# Designing a minibinder against a neuroglobin-like protein from Comatulida

Target sequence: MTLPTPEEKNLVQTSWKCLVDRDALGSTGVCMFSRLFTQHPEFLGLFPFGDLGLPMEELKIHSKFVYHANSVIKMVGVAVNGLDDVAPMAKKLESLGKRHKKYKAKPEYFEAVGEALIFALCEAVGETFDEKHKAAWGVVFAVVVATMKKGLQSAN

Starting binder: QEEENLTKDEKELYLLDRYMELFVELKEKYGGSLSDKKERLFEVLKEAEEKGLSVDEAVAKMQAIVDE

The two are predicted to dock like this:
């Protein structure tokens, strides 16, 4: 597991600030979830909105879907805001991973979430979100996932 | 064992985590389709945000719905 370099942290922090300044966090979260469940419809059953039987265009404006998408993007913000003080953030993420075992979430789910997140960031930021940004976000998300997987596995 | 200085966003994520756990419990107990309790569970999350319920208060409300 590789920690982000100062350049990688800066790329993540500035692209995140771009979304905050545009008031685009909510739409980014919805985009991320839409991507995730379009690519991996088998994960819908993990969520309370997964049995509504709605087509994606209706689901993505449904209040439960929007609430969960907003909450996940806020968690991304907690991770980004914690890049300068990783140890407390890692404890929070490890604890979150332990609780995810109770939902019967599988470790491979996190990799699919990461792909969907990077897709949504690329869509929201636009052409300035280049390969360096994707790589930097990949490093940060890999730390998040490894930390959550550690918590998930320590619960046996 | 842990002292929690939770920000607003961290509190919300903790509540979502407990809601998801209780949703799974609700599905196992009641079979999971179109349950009034599923909607009421989600409404507690909205209430906690709108009225600033403590984490303990919101979790207790959600647990009570599951235990009915």
């Amino acid at each position: 597991m590789t920690l982000p370099t100062p350049e990688e942290k800066n790329l993540v922090q500035t692209s995140w600030k771009c979304l905050v300044d545009r008031d685009a966090l909510g739409s980014t979260g919805v985009c991320m979830f839409s991507r995730l469940f379009t690519q991996h419809p088998e994960f819908l059953g993990l969520f309370p909105f997964g049995d509504l039987g709605l087509p994606m265009e209706e689901l993505k404006i449904h209040s439960k879907f929007v609430y969960h998408a907003n909450s996940v993007i806020k968690m991304v913000g907690v991770a980004v805001n914690g890049l300068d003080d990783v140890a407390p953030m890692a404890k929070k993420l490890e604890s979150l991973g332990k609780r995810h075992k109770k939902y019967k979430a599988k470790p491979e789910y996190f990799e699919a979430v990461g792909e969907a997140l990077i897709f949504a960031l690329c869509e929201a930021v636009g052409e300035t979100f280049d390969e360096k940004h994707k790589a930097a976000w990949g490093v940060v998300f890999a730390v998040v996932v490894a930390t959550m997987k550690k918590g998930l596995q320590s619960a046996n | 064992q842990e002292e929690e200085n939770l920000t607003k966003d961290e509190k919300e994520l903790y509540l979502l985590d407990r809601y998801m756990e209780l949703f799974v419990e609700l599905k196992e107990k009641y079979g999971g389709s179109l349950s009034d309790k599923k909607e009421r569970l989600f409404e507690v999350l909205k209430e906690a945000e709108e009225k600033g319920l403590s984490v303990d208060e919101a979790v207790a409300k959600m647990q009570a719905i599951v235990d009915e």

All structures and binding outcomes here are computed predictions, with no affinity measurements behind them.

## N5L

Q: What is the predicted verdict on N5L?

A: Neutral. The mutation puts a hydrophobic side chain in a binder loop, but neither version docks convincingly, so no contacts explain the result. The starting binder stays.

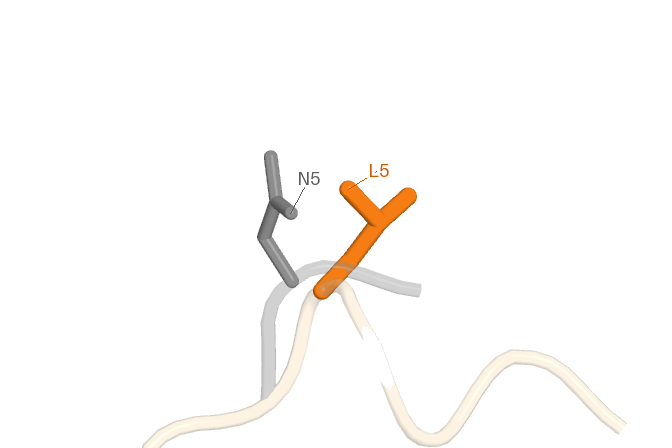
N5L has no target residue close enough to draw; close-ups show old side chains in gray, new ones in orange and target residues in blue. The close-ups each come from a single predicted structure, whose polar contacts are dashed; some don't hold up in repeat predictions, and the text doesn't count them.

## L13I

Q: True or false: L13I weakens predicted binding relative to the starting binder.

A: False, predicted binding strengthens. A credible complex appears, with I13, in the binder's first helix, against target K74 and M75. Isoleucine's branching may suit this nonpolar contact, though leucine offers no reliable pose for comparison. This becomes the best design so far.

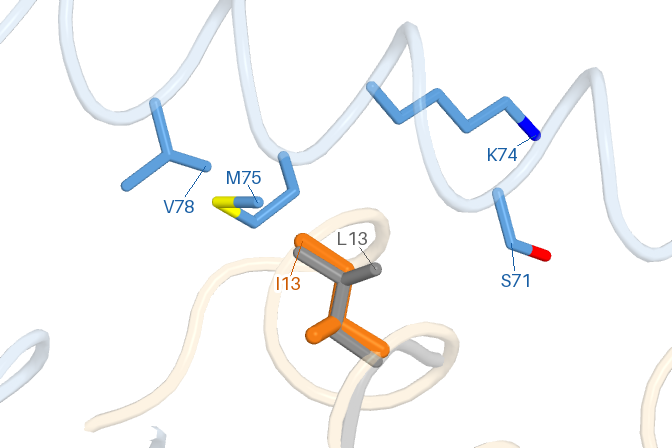
L13I beside target S71, K74, M75 and V78.

## V24L, K27D and L45Q

Q: What is the expected binding outcome of V24L, K27D and L45Q?

A: Probably greatly diminished binding. Beforehand, binder V24 rests on target Y103, binder K27 grazes target G45, and binder L45, in the second helix, lies against target Y67. The variant has no dependable pose. Polar glutamine may cover Y67 poorly, but any of these mutations could be responsible. None is kept.

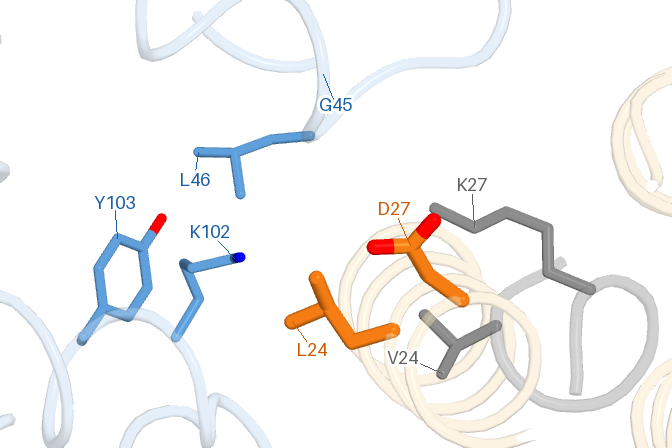
V24L and K27D with target G45, L46, K102 and Y103.

## E10A, Y19K and E21Q

Q: How do E10A, Y19K and E21Q change predicted affinity for the target?

A: They probably lower it sharply. In the best design so far, binder E10 and E21 form salt bridges with target K92 and K102, while binder Y19 leans on target P48. Removing both acids and adding a lysine plausibly works against this positively charged surface. Docking becomes uncertain, and the mutations are dropped.

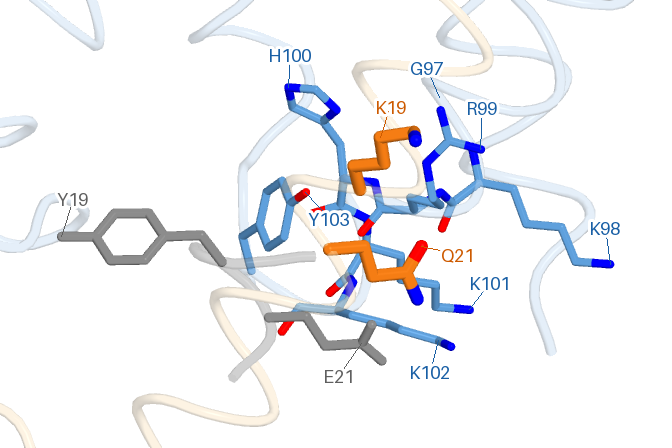
Y19K and E21Q, overlaid on the earlier pose, with target R99, H100, K102 and Y103.

## E10P and F42L

Q: Is the variant with E10P and F42L predicted to bind more weakly than the best design so far, or more strongly?

A: Much more weakly, most likely. Proline cannot replace binder E10's salt bridge to target K92 and may disturb the first helix. Leucine offers less surface than binder F42, which lies across target S63, K64 and Y67. Either could explain why no clear pose remains, and both are discarded.

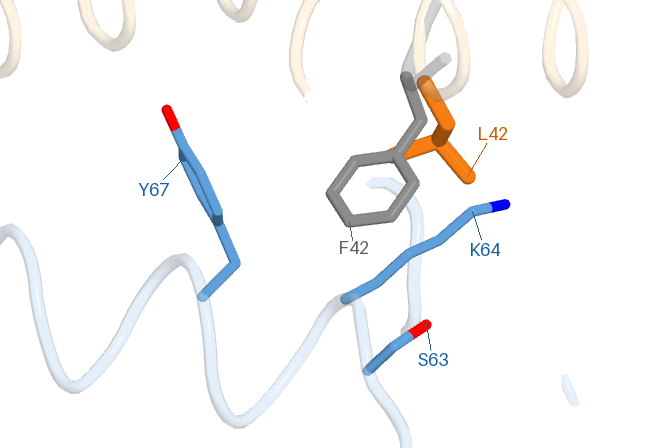
F42L, overlaid on the earlier pose, with target S63, K64 and Y67.

## E21L, F23M and E39S

Q: What is the predicted verdict on E21L, F23M and E39S?

A: Detrimental. Binder E21 and E39 pair with target K102 and K64, and binder F23 nestles against target F47 and P48. Losing those charges and the ring may together explain why the variant no longer docks reliably. The L13I design stays.

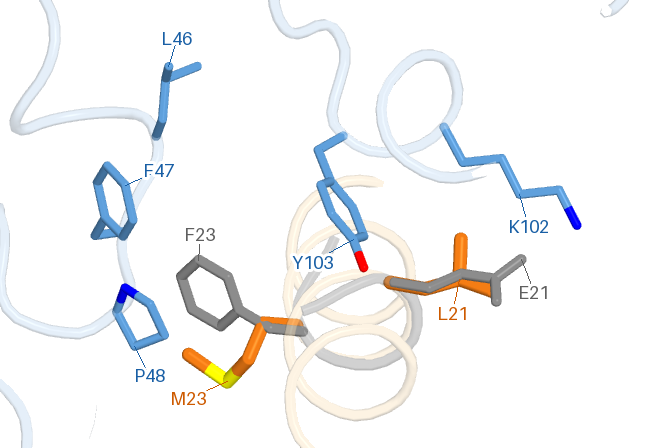
E21L and F23M, overlaid on the earlier pose, with target F47, P48, K102 and Y103.

## V24D

Q: True or false: V24D weakens predicted binding.

A: False, predicted binding barely shifts. Binder position 24 trades packing on target Y103 for a salt bridge with target K102. Binder E12 and I13 gain contact with target Y67 and L96, but hydrogen bonds to target S71 and Y103 disappear, as does binder L16's contact with target S71. Gains and losses seem to cancel, and V24 stays.

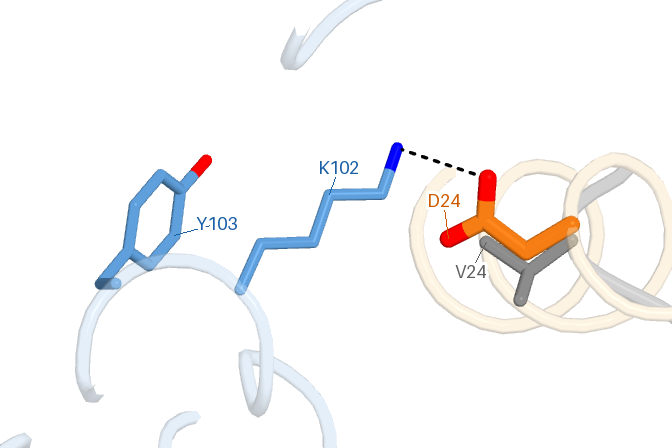
V24D near target K102 and Y103.

## D9W, K38I and F42D

Q: What is the expected binding outcome of D9W, K38I and F42D?

A: Probably diminished binding. Originally, binder D9 touches target K74, and binder K38 bonds to target D51 and the P48 backbone despite sitting near the like-charged K64. Isoleucine cannot make those bonds, aspartate cannot mimic binder F42's ring against target Y67, and tryptophan adds considerable bulk. Without a trustworthy pose, the cause stays open. None is retained.

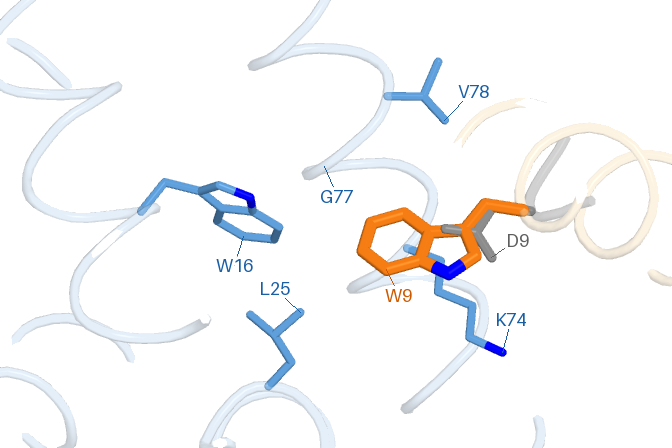
D9W with target W16, L25, K74, G77 and V78.

## F42Y

Q: How does F42Y change predicted affinity for the target?

A: It probably lowers it. Adding just a hydroxyl to the binder ring that meets target S63, K64 and Y67 leaves the docking unresolved. The site may lack room or a partner for that polar group. F42 stays.

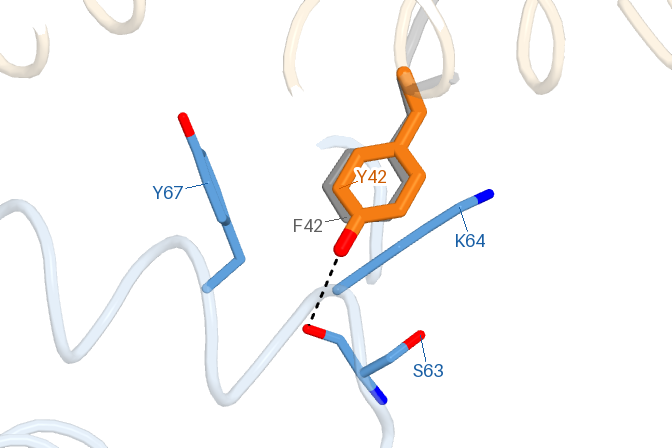
F42Y, overlaid on the earlier pose, with target S63, K64 and Y67.

## E12Q, Y19D and L45F

Q: Is the variant with E12Q, Y19D and L45F expected to bind more weakly than the best design so far, or more strongly?

A: Far more weakly, most likely. Binder E12 hydrogen-bonds to target S71 and forms a salt bridge with target K74, which glutamine cannot do. Y19D removes the ring against target P48, and L45F enlarges the side chain against target Y67. No convincing complex emerges to separate these effects, and all are dropped.

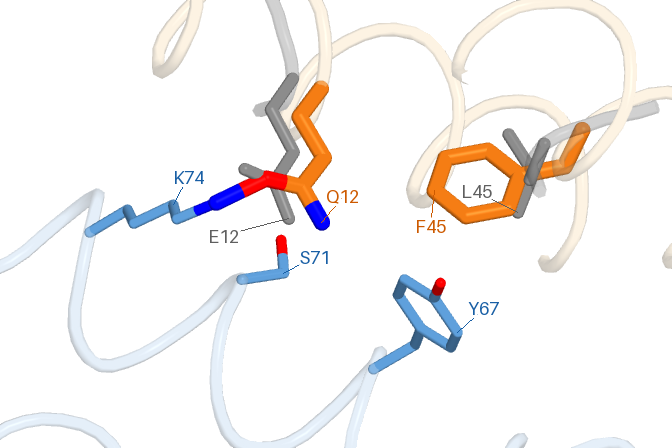
E12Q and L45F with target Y67, S71 and K74.

## E12R and V24F

Q: What is the predicted verdict on E12R and V24F?

A: Highly beneficial. Binder R12 gives up the salt bridge to target K74 but still lies against it, keeps the S71 hydrogen bond, and reaches both the backbone and side chain of target Y67. Binder position 24 leaves target Y103 for the hydrophobic L46, F47 and P48 patch, a natural partner for phenylalanine.

Binder D9 and E25 also gain salt bridges to target K74 and K102, while binder F23 loses touch with target F47. Neither mutation can claim the gain alone, and both enter the best design so far.

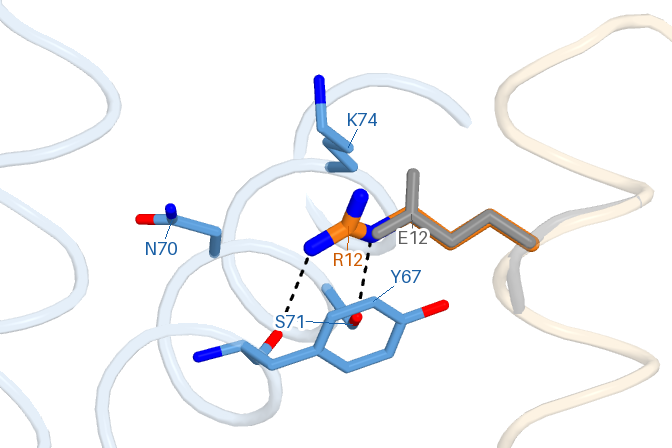
E12R with target Y67, N70, S71 and K74.

## E21I and F42M

Q: True or false: E21I and F42M weaken predicted binding.

A: True, and by a lot. Binder I21 touches target R99, K102 and Y103 but lacks glutamate's salt bridge to K102, and binder E25's bridge goes too. Where binder F42 lies firmly on target K64 and Y67, methionine only brushes K64 and H68. Both losses plausibly contribute, and neither mutation is kept.

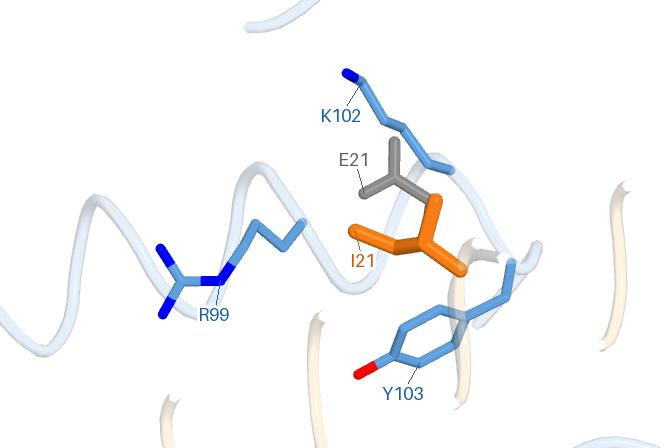
E21I with target R99, K102 and Y103.

## I13Y, F23Y and E39D

Q: What is the expected binding outcome of I13Y, F23Y and E39D?

A: Probably improved binding. Binder I13 touches only target M75, whereas Y13 also reaches S71, V72, L96 and H100, apparently filling more of the site. Binder Y23 stays on target P48 and adds a hydrogen bond to D51, and binder D39 preserves the salt bridge with target K64. These gains seem to outweigh the lost bridges from binder D9 and E25. All three mutations carry forward.

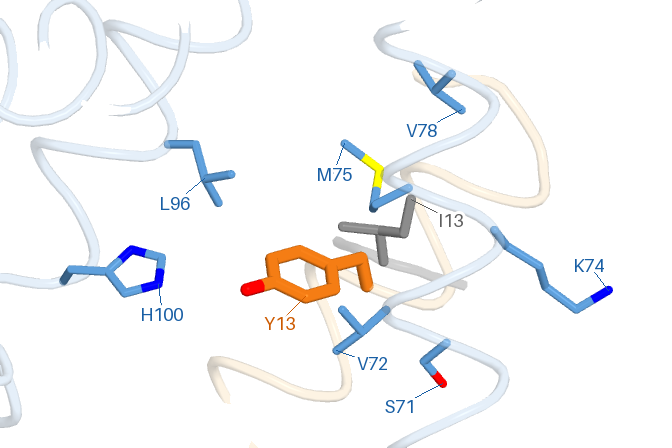
I13Y among target S71, V72, M75, L96 and H100.

## D17E, L34H and S35R

Q: How do D17E, L34H and S35R change predicted affinity for the target?

A: They probably raise it. Binder D17 rests on target H100, while the longer E17 hydrogen-bonds to H100 and forms a salt bridge with target R99. Binder positions 34 and 35 make no lasting target contact before or after. D17E is thus the likeliest contributor, though it is not tested alone. All three join the best design so far.

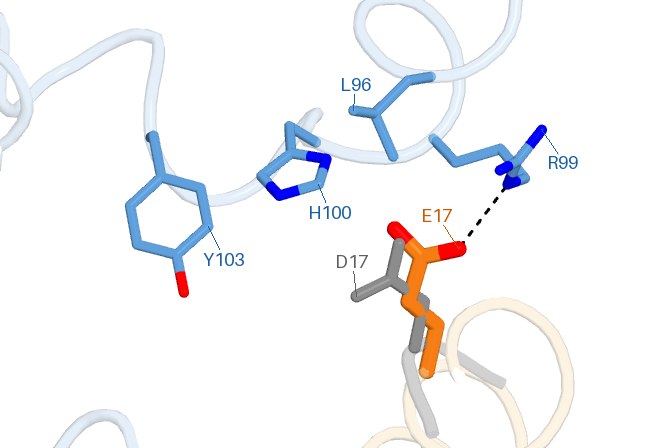
D17E with target L96, R99, H100 and Y103.

## Y13L, E17F and F24A

Q: Is the variant with Y13L, E17F and F24A predicted to bind more weakly than the best design so far, or more strongly?

A: Much more weakly, most likely. The binder loses the groups at 13 and 17 that bond to target H100 and R99, along with the ring covering target L46, F47 and P48. Stripping several anchors at once plausibly explains the lack of a settled pose. The mutations are rejected.

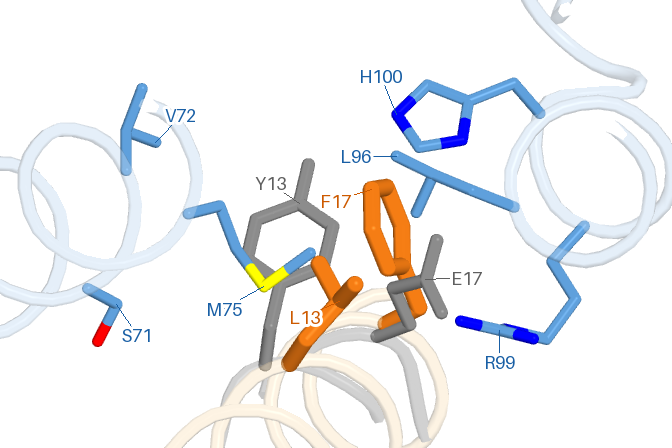
Y13L and E17F, overlaid on the earlier pose, with target M75, L96, R99 and H100.

## R12Q and F42L

Q: What is the predicted verdict on R12Q and F42L?

A: Strongly detrimental. Binder Q12 merely skims target K74, without arginine's hydrogen bonds to target S71 and the Y67 backbone. Binder L42 keeps target K64 but loses Y67. Binder Y13 and E17 also lose their bonds to target H100 and R99, respectively, suggesting that the disturbance spreads. R12 and F42 stay.

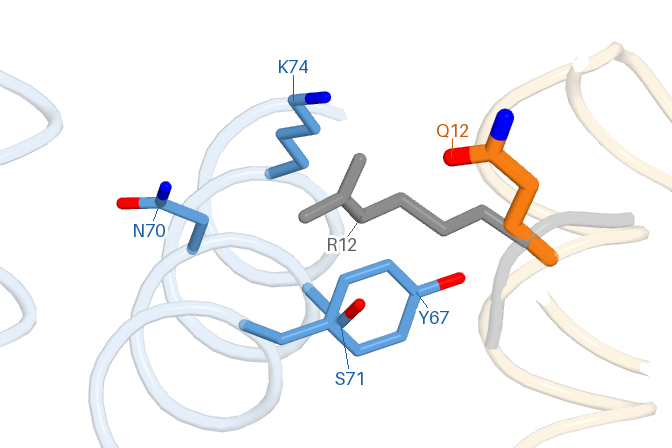
R12Q with target Y67, N70, S71 and K74.

## R12Y and D39L

Q: True or false: R12Y and D39L weaken predicted binding.

A: True, markedly so. Tyrosine probably cannot reproduce binder R12's hydrogen bonds to target Y67 and S71, and leucine cannot replace binder D39's salt bridge with target K64. The docking is too uncertain to show which matters more. Neither is kept.

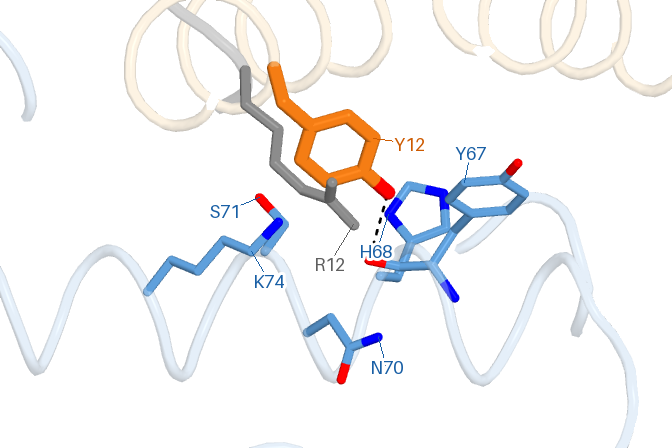
R12Y with target Y67, H68, N70, S71 and K74.

## The best design overall

The best design carries E12R, L13Y, D17E, F23Y, V24F, L34H, S35R and E39D. It is predicted to bind far better than the starting binder, with a well-defined interface.

Final sequence: QEEENLTKDEKRYYLLERYMELYFELKEKYGGSHRDKKDRLFEVLKEAEEKGLSVDEAVAKMQAIVDE

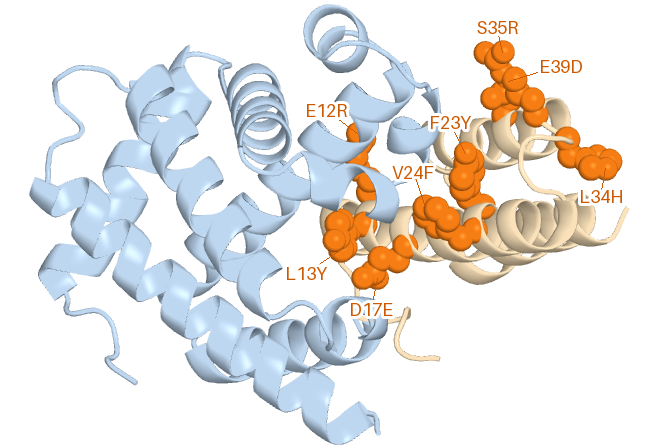
The final complex, with the target pale blue, the binder pale orange and side chains that differ from the start as orange spheres.

## What this target wants

The predictions favor a binder whose first helix carries most of the interface, although mutations made in groups leave individual contributions uncertain. Binder position 12 suits arginine, reaching target Y67 and S71. Position 13 suits tyrosine, covering target M75 and L96 and bonding to H100. Around target P48, the models favor hydrophobic and aromatic side chains at binder 19, 20, 23 and 24, with Y23 also bonding to target D51.

Favored charges complement the target: acids at binder 10, 17 and 39 pair with target K92, R99 and K64, and binder K27 pairs with target D51. In the second helix, F42 and L45 lie against target Y67.

The predictions argue against neutralizing those acids, shrinking the aromatic anchors or putting proline at binder 10. They also favor keeping binder F42: every design that replaces it is predicted to bind more weakly, even when the only change is an added hydroxyl.